The target was an RCK N-terminal domain-containing protein from Endomicrobiia, possibly a single domain of it: MKKKQFAIIGLGTFGYNVAVELVKKDIQVLAIDNDSEAVNRISRFVTQALVADATDEKVMEDAGVAYCDSVVISIGGNIETSILSTLIVKELGVKNVIVKSSSRWHSKVVAKLGVDTVVYPEFEMAKNL

The starting design was a minibinder of 63 residues: MTEELDGRTYLTTEFTVKAANGNEYIFSMLVAEDNPAALENADDILEVRQKVAEKYVKEKEAQ

The site had two adjoining parts. The binder's third strand paired with the target's backbone from Asp116 to Tyr120, while its helix covered a hydrophobic patch formed by target Phe6, Phe14, Val18, Leu22, Ile98 and Val119. Target Lys4, Glu21, Lys25 and Lys112 offered charged partners around this surface. All structures and effects on binding described here were inferred by computation, not observed in experiments.

The first mutant changed Arg49 to Tyr in the binder's helix, and it ranked better than the starting design. Like the arginine, the tyrosine lay against target Phe14 and Val119 and hydrogen-bonded to the backbone of Tyr120. Nearby, binder Phe27 gained contact with target Pro121. Since position 49 kept the same partners, a plausible explanation was that a neutral aromatic ring suited these hydrophobic surroundings better than a charge. Tyr49 was carried forward.

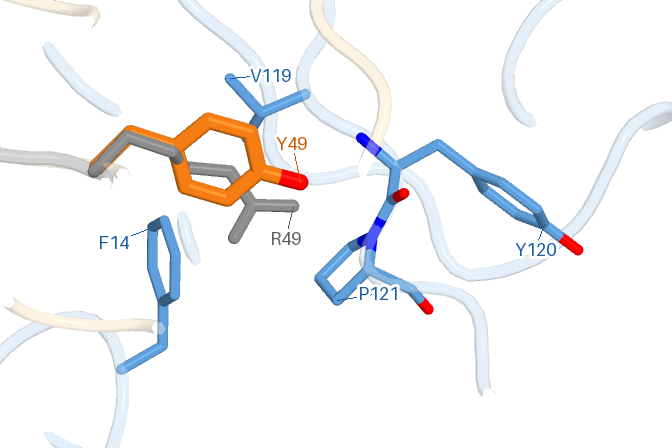
Arg49 to Tyr, with the old side chain in gray, the new one in orange, and target Phe14, Val119, Tyr120 and Pro121 in blue. Each close-up shows one of several predicted models, with close polar atoms joined by dashes; a bond that most other predictions lack is treated as absent in the text.

Ile45 to Thr and Val52 to Asp, both in the helix, together gave a poorer predicted binder than the best design so far. Ile45 had rested on target Phe6 and Ile98, whereas threonine only grazed Ile98 and Thr117. Asp52 stayed against target Phe14 and hydrogen-bonded to Asn17, but lost Val18. Both mutations put polar groups on a hydrophobic surface, so either could have been responsible, and neither was kept.

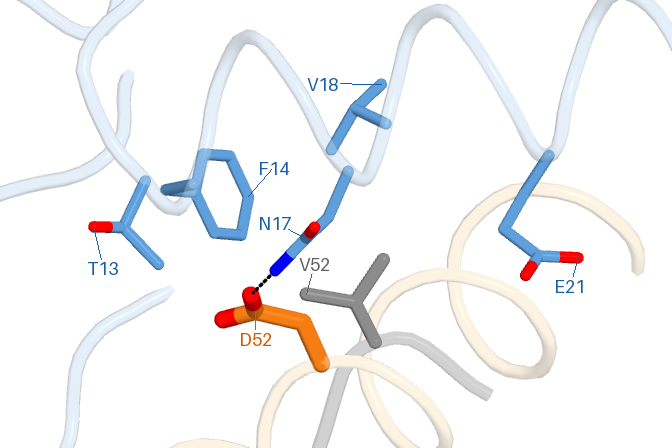
Val52 to Asp, shown with target Thr13, Phe14, Asn17, Val18 and Glu21.

On the third strand, Phe27 to Asn was combined with Ala32 to Asn, and the ranking stayed about the same. Asn27 hydrogen-bonded to the backbone of target Glu122 and Phe123, and Asn32 added a hydrogen bond to target Asp116. However, binder Arg8 lost its salt bridge to that aspartate and traded its bonds to the backbone of target Gly114 and Val115 for a bond to Ala111. Gains and losses may have cancelled, and the mutant was set aside.

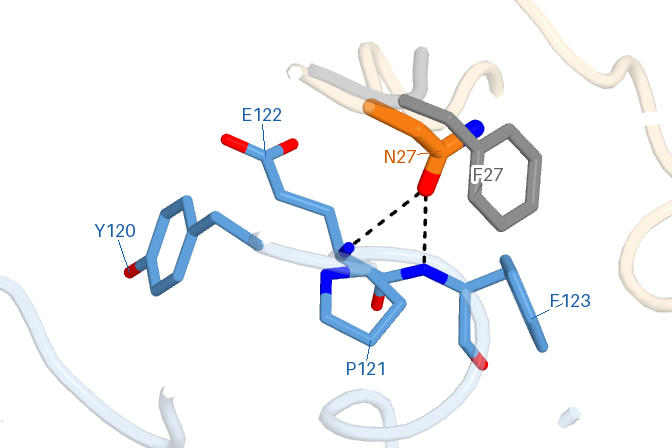
Phe27 to Asn beside target Tyr120, Pro121, Glu122 and Phe123.

The predicted effect of Leu5 to Met in the first strand, with Glu24 to Asp in the third, was neutral. Methionine retained the leucine's contact with target Ala111 and also reached Ser107, while neither acid at position 24 made much contact. These peripheral substitutions largely preserved the chemistry and were not adopted.

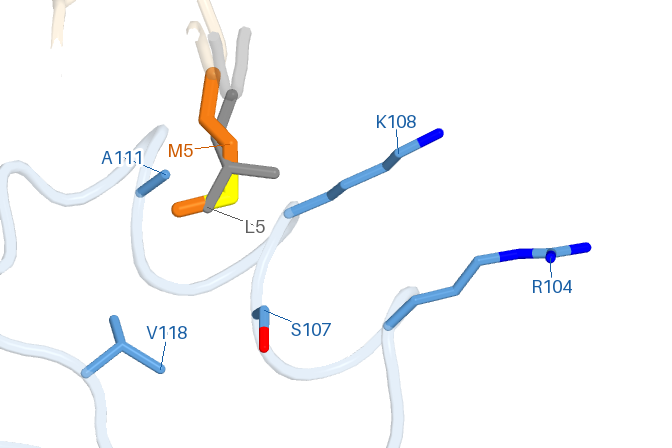
Leu5 to Met, with target Ser107, Lys108 and Ala111 among the surrounding residues.

A mutant carrying Ile26 to Pro in the third strand and Asn35 to Ser in the following loop ranked better. Where isoleucine had hardly met the target, proline sat against Glu122 and formed a backbone-to-backbone hydrogen bond with it. Binder Ser28 also gained a hydrogen bond to target Glu122, and binder Phe27 reached target Phe123, although binder Glu14 now lay near the like charge of Glu122. Ser35 kept the bond to target Asp116 but lost that to the Lys95 backbone. Proline may have steadied a longer strand pairing, but neither mutation was tested alone. Both joined the best design so far.

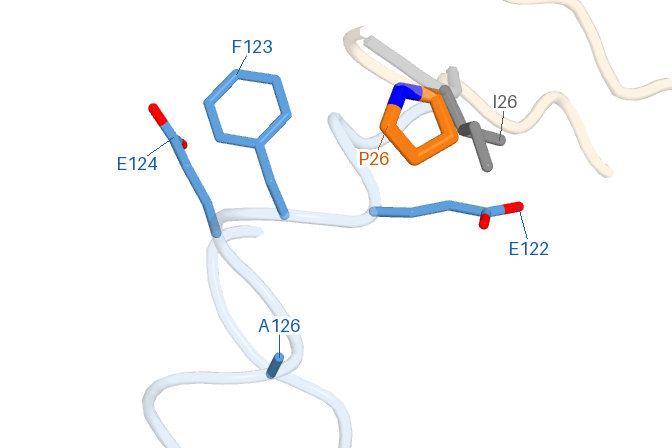
Ile26 to Pro next to target Glu122, Phe123, Glu124 and Ala126.

Changing Asp6 to Gly, in the loop between the first two strands, had a positive predicted effect. The aspartate had formed a salt bridge with target Lys112, while glycine only brushed Lys108, Ala111 and Lys112, so the contacts did not explain the gain. Glycine can adopt backbone angles that strain other residues and may have eased the turn. Gly6 was retained alongside Pro26, Ser35 and Tyr49.

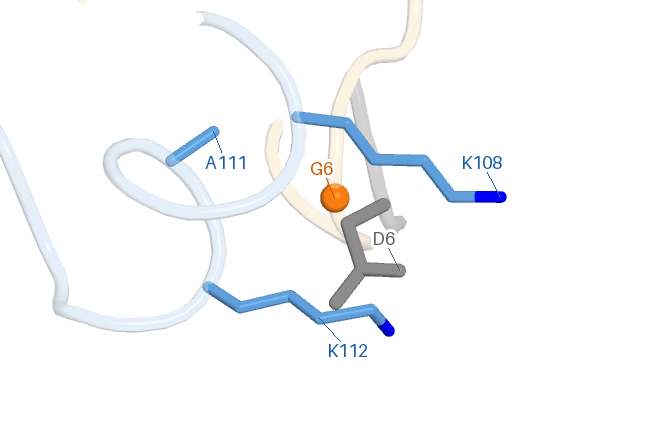
Asp6 to Gly opposite target Lys108, Ala111 and Lys112.

Ala53 to Met, in the helix, ranked about level with the best design so far. Alanine had made no steady contact, and methionine reached target Phe14 and Leu129. Meanwhile, binder Pro26 lost its packing and backbone bond with target Glu122, which perhaps offset the added hydrophobic contact. Ala53 stayed.

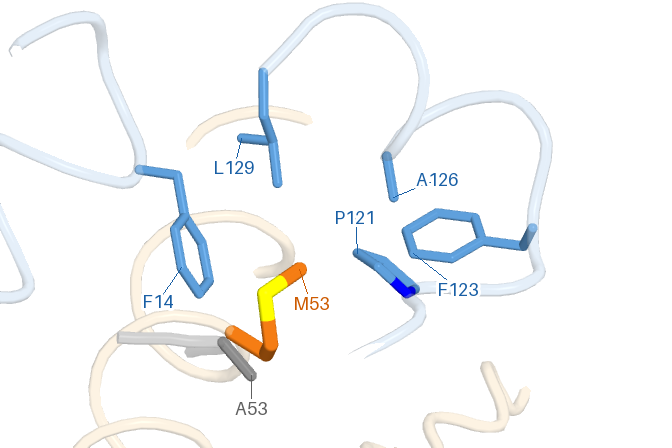
Ala53 to Met, shown with target Phe14, Pro121, Phe123, Ala126 and Leu129.

The helix mutations Asn41 to Gln and Tyr56 to Leu left predicted binding essentially unchanged. The hydrogen bond from position 41 moved from target Lys4 to Ser70. Leu56 still touched target Thr13 and Phe123, but lacked the tyrosine's contact with Pro121 and its hydrogen bond to Glu124. Those interactions seemed dispensable, at least in this combination. Neither mutation was taken up.

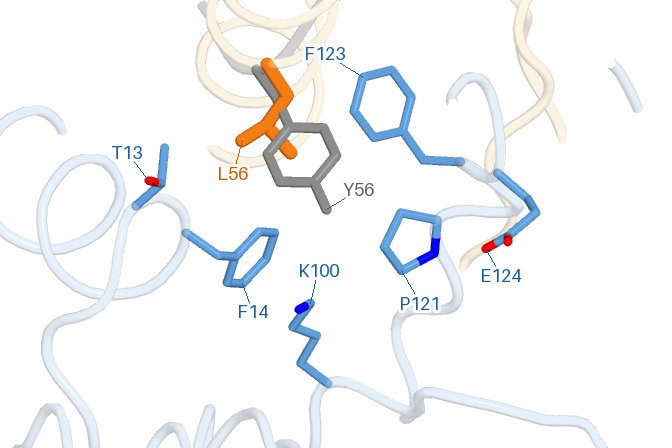
Tyr56 to Leu amid target residues including Thr13, Pro121, Phe123 and Glu124.

Asn41 to Met alone gave neither a better nor a poorer predicted binder. It replaced the hydrogen bond to target Lys4 with packing against Lys4 and Phe6, and that lysine's salt bridge passed from binder Asp44 to Glu40. This edge of the patch apparently accepted either polar or nonpolar contact, and Asn41 remained.

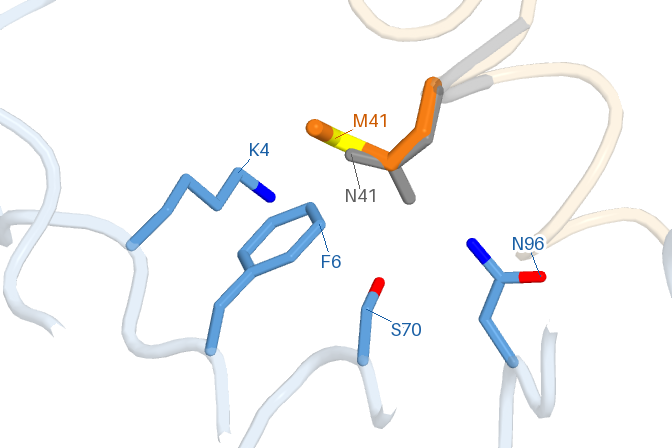
Asn41 to Met near target Lys4, Phe6, Ser70 and Asn96.

When Gly6 to Tyr in the loop was paired with Met29 to Leu in the third strand, the predicted effect was negative. Tyr6 leaned on target Lys112, but binder Leu5 came away from target Ser107 and Lys108. Leu29 only skimmed target Thr117 and Val119, where methionine had fitted closely, and binder Leu30 lost its packing against target Tyr120. A disturbed turn, a poorer fit of the branched leucine, or both could have accounted for the result. The pair was dropped.

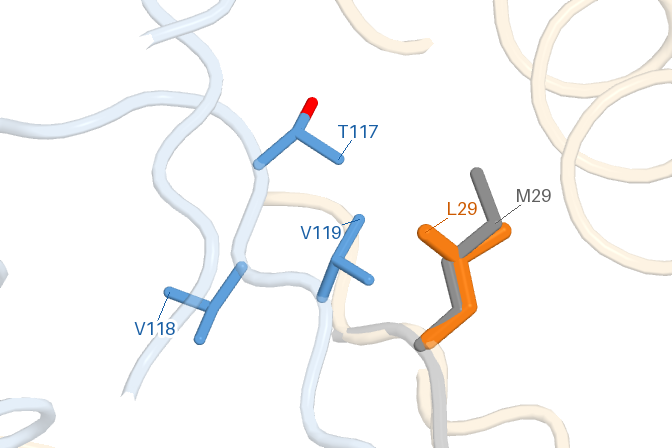
Met29 to Leu across from target Thr117, Val118 and Val119.

Tyr49 to Phe, made together with Ala53 to Met in the helix, ranked worse. Lacking the hydroxyl, Phe49 lost the hydrogen bond to the target's Tyr120 backbone, and it touched Val18 and Lys100 as well as Phe14 and Val119. Met53 also met target Phe14, while binder Phe27 lost target Phe123 and binder Tyr56 lost its bond to target Glu124. Met53 alone had been neutral, which pointed to either Phe49 or the combination. Both mutations were discarded.

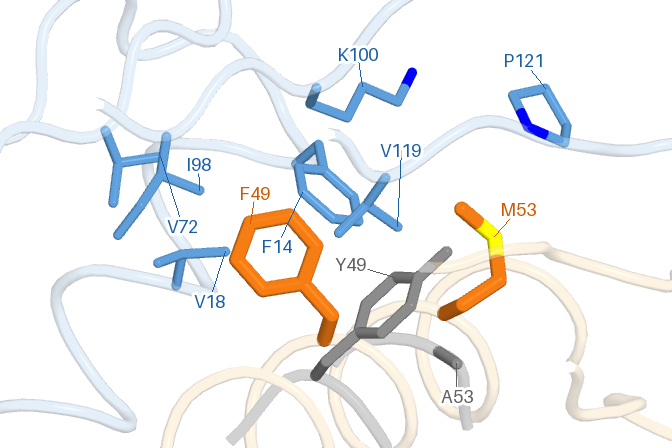
Tyr49 to Phe and Ala53 to Met, with target residues including Phe14, Val18, Lys100 and Val119.

Ser28 to Arg in the third strand and Ile45 to Phe in the helix made no appreciable difference to the ranking. Arg28 preserved the backbone pairing with target Tyr120, added a hydrogen bond to that residue and formed a salt bridge with Glu122. Phe45 kept target Phe6 and Ile98 and extended to Val72. The contacts did not show why these additions brought no gain, and the best design so far stood.

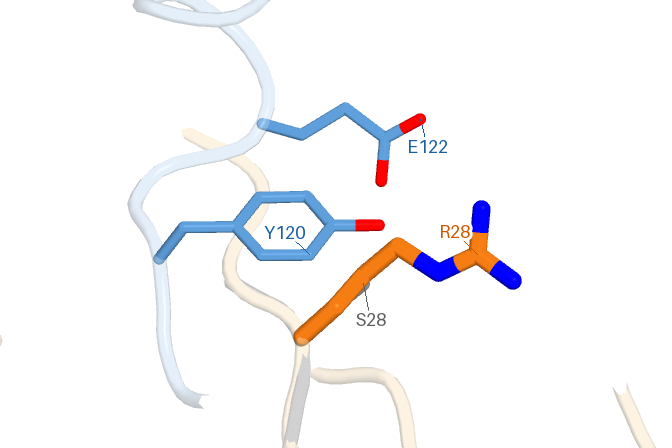
Ser28 to Arg alongside target Tyr120 and Glu122.

Tyr49 to Phe was then tested by itself, and its predicted effect was neutral. The ring stayed on target Phe14 and Val119 and touched Tyr120 instead of hydrogen-bonding to it. This suggested that the ring, more than the hydroxyl, underlay the earlier gain over arginine. It also implied that Phe49 and Met53 were unfavorable only in combination, possibly because they competed for room around target Phe14. Tyr49 was left in place.

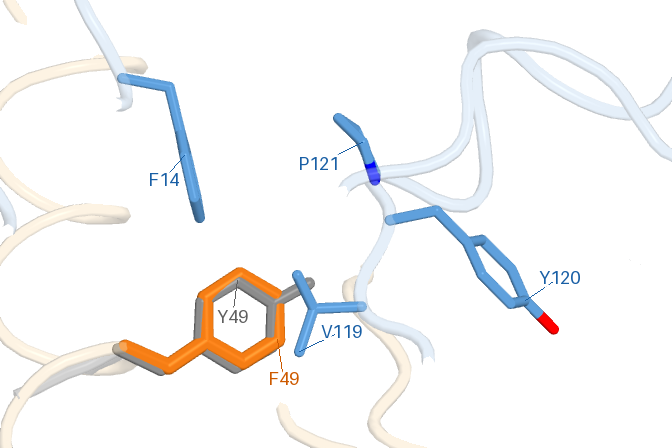
Tyr49 to Phe beside target Phe14, Val119, Tyr120 and Pro121.

Glu14 to Ser in the second strand, with Val48 to Gly in the helix, produced a poorer predicted binder. Serine removed a negative charge near target Glu122, which would ordinarily be expected to help. Glycine, though, gave up the valine's close fit against target Val18, Glu21, Leu22 and Lys25, and it also tends to destabilize helices. Gly48 was therefore the likelier cause, although it was not isolated. Neither mutation went forward.

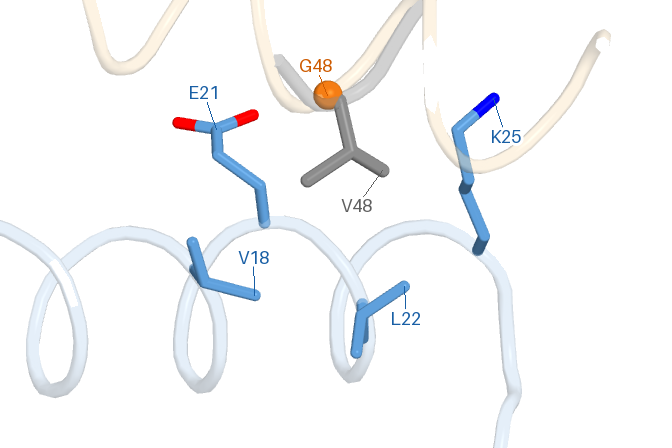
Val48 to Gly facing target Val18, Glu21, Leu22 and Lys25.

Glu3 to Asp in the first strand and Val48 to Tyr in the helix together ranked worse. Asp3 gained a salt bridge with target Arg104, where glutamate had made little contact. Tyr48 kept target Leu22 and Lys25 and reached Ile27, but left Val18 and Glu21. Salt bridges from binder Asp44 to target Lys25 and from binder Arg8 to target Asp116 disappeared, and binder Lys51 came near the like charge of Lys25. The ring may have been too bulky for the valine's place, though Asp3 could not be excluded as a cause. The mutant was not kept.

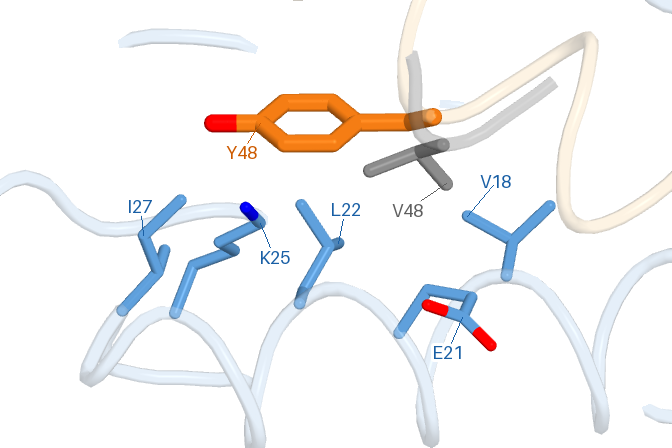
Val48 to Tyr, shown with target Val18, Glu21, Leu22, Lys25 and Ile27.

Shortening Ile45 to Val in the helix gave a comparable predicted binder. Valine still reached target Phe6 and Ile98, a fit that the similarly sized threonine had lost in its double mutant. Hydrophobic character thus appeared to matter more here than exact size. Ile45 was retained.

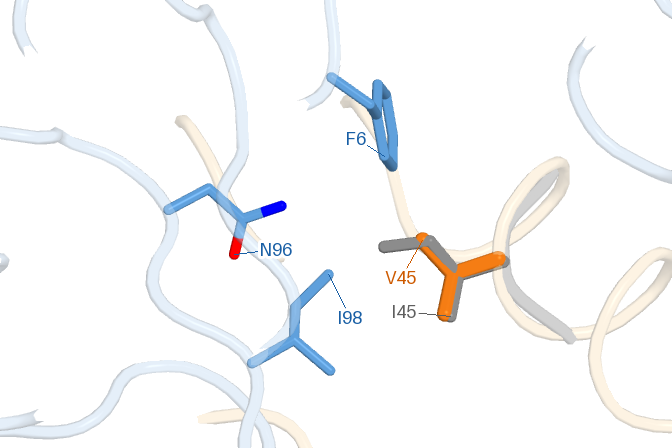
Ile45 to Val near target Phe6, Asn96 and Ile98.

The best design overall carried Asp6 to Gly, Ile26 to Pro, Asn35 to Ser and Arg49 to Tyr. It ranked far better than the starting design, and its interface was predicted with confidence. Its sequence was: MTEELGGRTYLTTEFTVKAANGNEYPFSMLVAEDSPAALENADDILEVYQKVAEKYVKEKEAQ

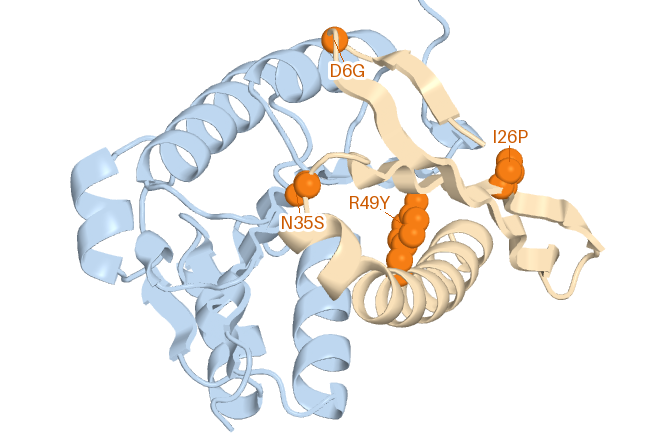
The whole final complex, with the target in pale blue, the binder in pale orange and the side chains that differed from the start as orange spheres.

For this target, the predictions favored a binder that paired a strand with the backbone from Asp116 to Glu122 and laid a helix over the neighboring hydrophobic patch. Binder Pro26, Ser28, Leu30 and Ala32 carried the pairing, with Met29 against target Thr117 and Val119, and binder Arg8 and Ser35 engaging target Asp116. Pro26 and Ser35 were supported only as a pair, whereas glycine at loop position 6 was favored on its own. On the helix, the preferred side chains were an aromatic ring at 49, compact hydrophobic residues such as valine at 48 and 52, and a hydrophobic residue of less exact size at 45, bordered by acids facing target Lys4 and Lys25. Position 41 was tolerant, and extra peripheral contacts alone did not reliably improve predicted binding. The choices to avoid, all inferred from double mutants, were polar residues at binder positions 45 and 52, glycine or a bulky ring at 48, Tyr6 with Leu29, and Phe49 with Met53.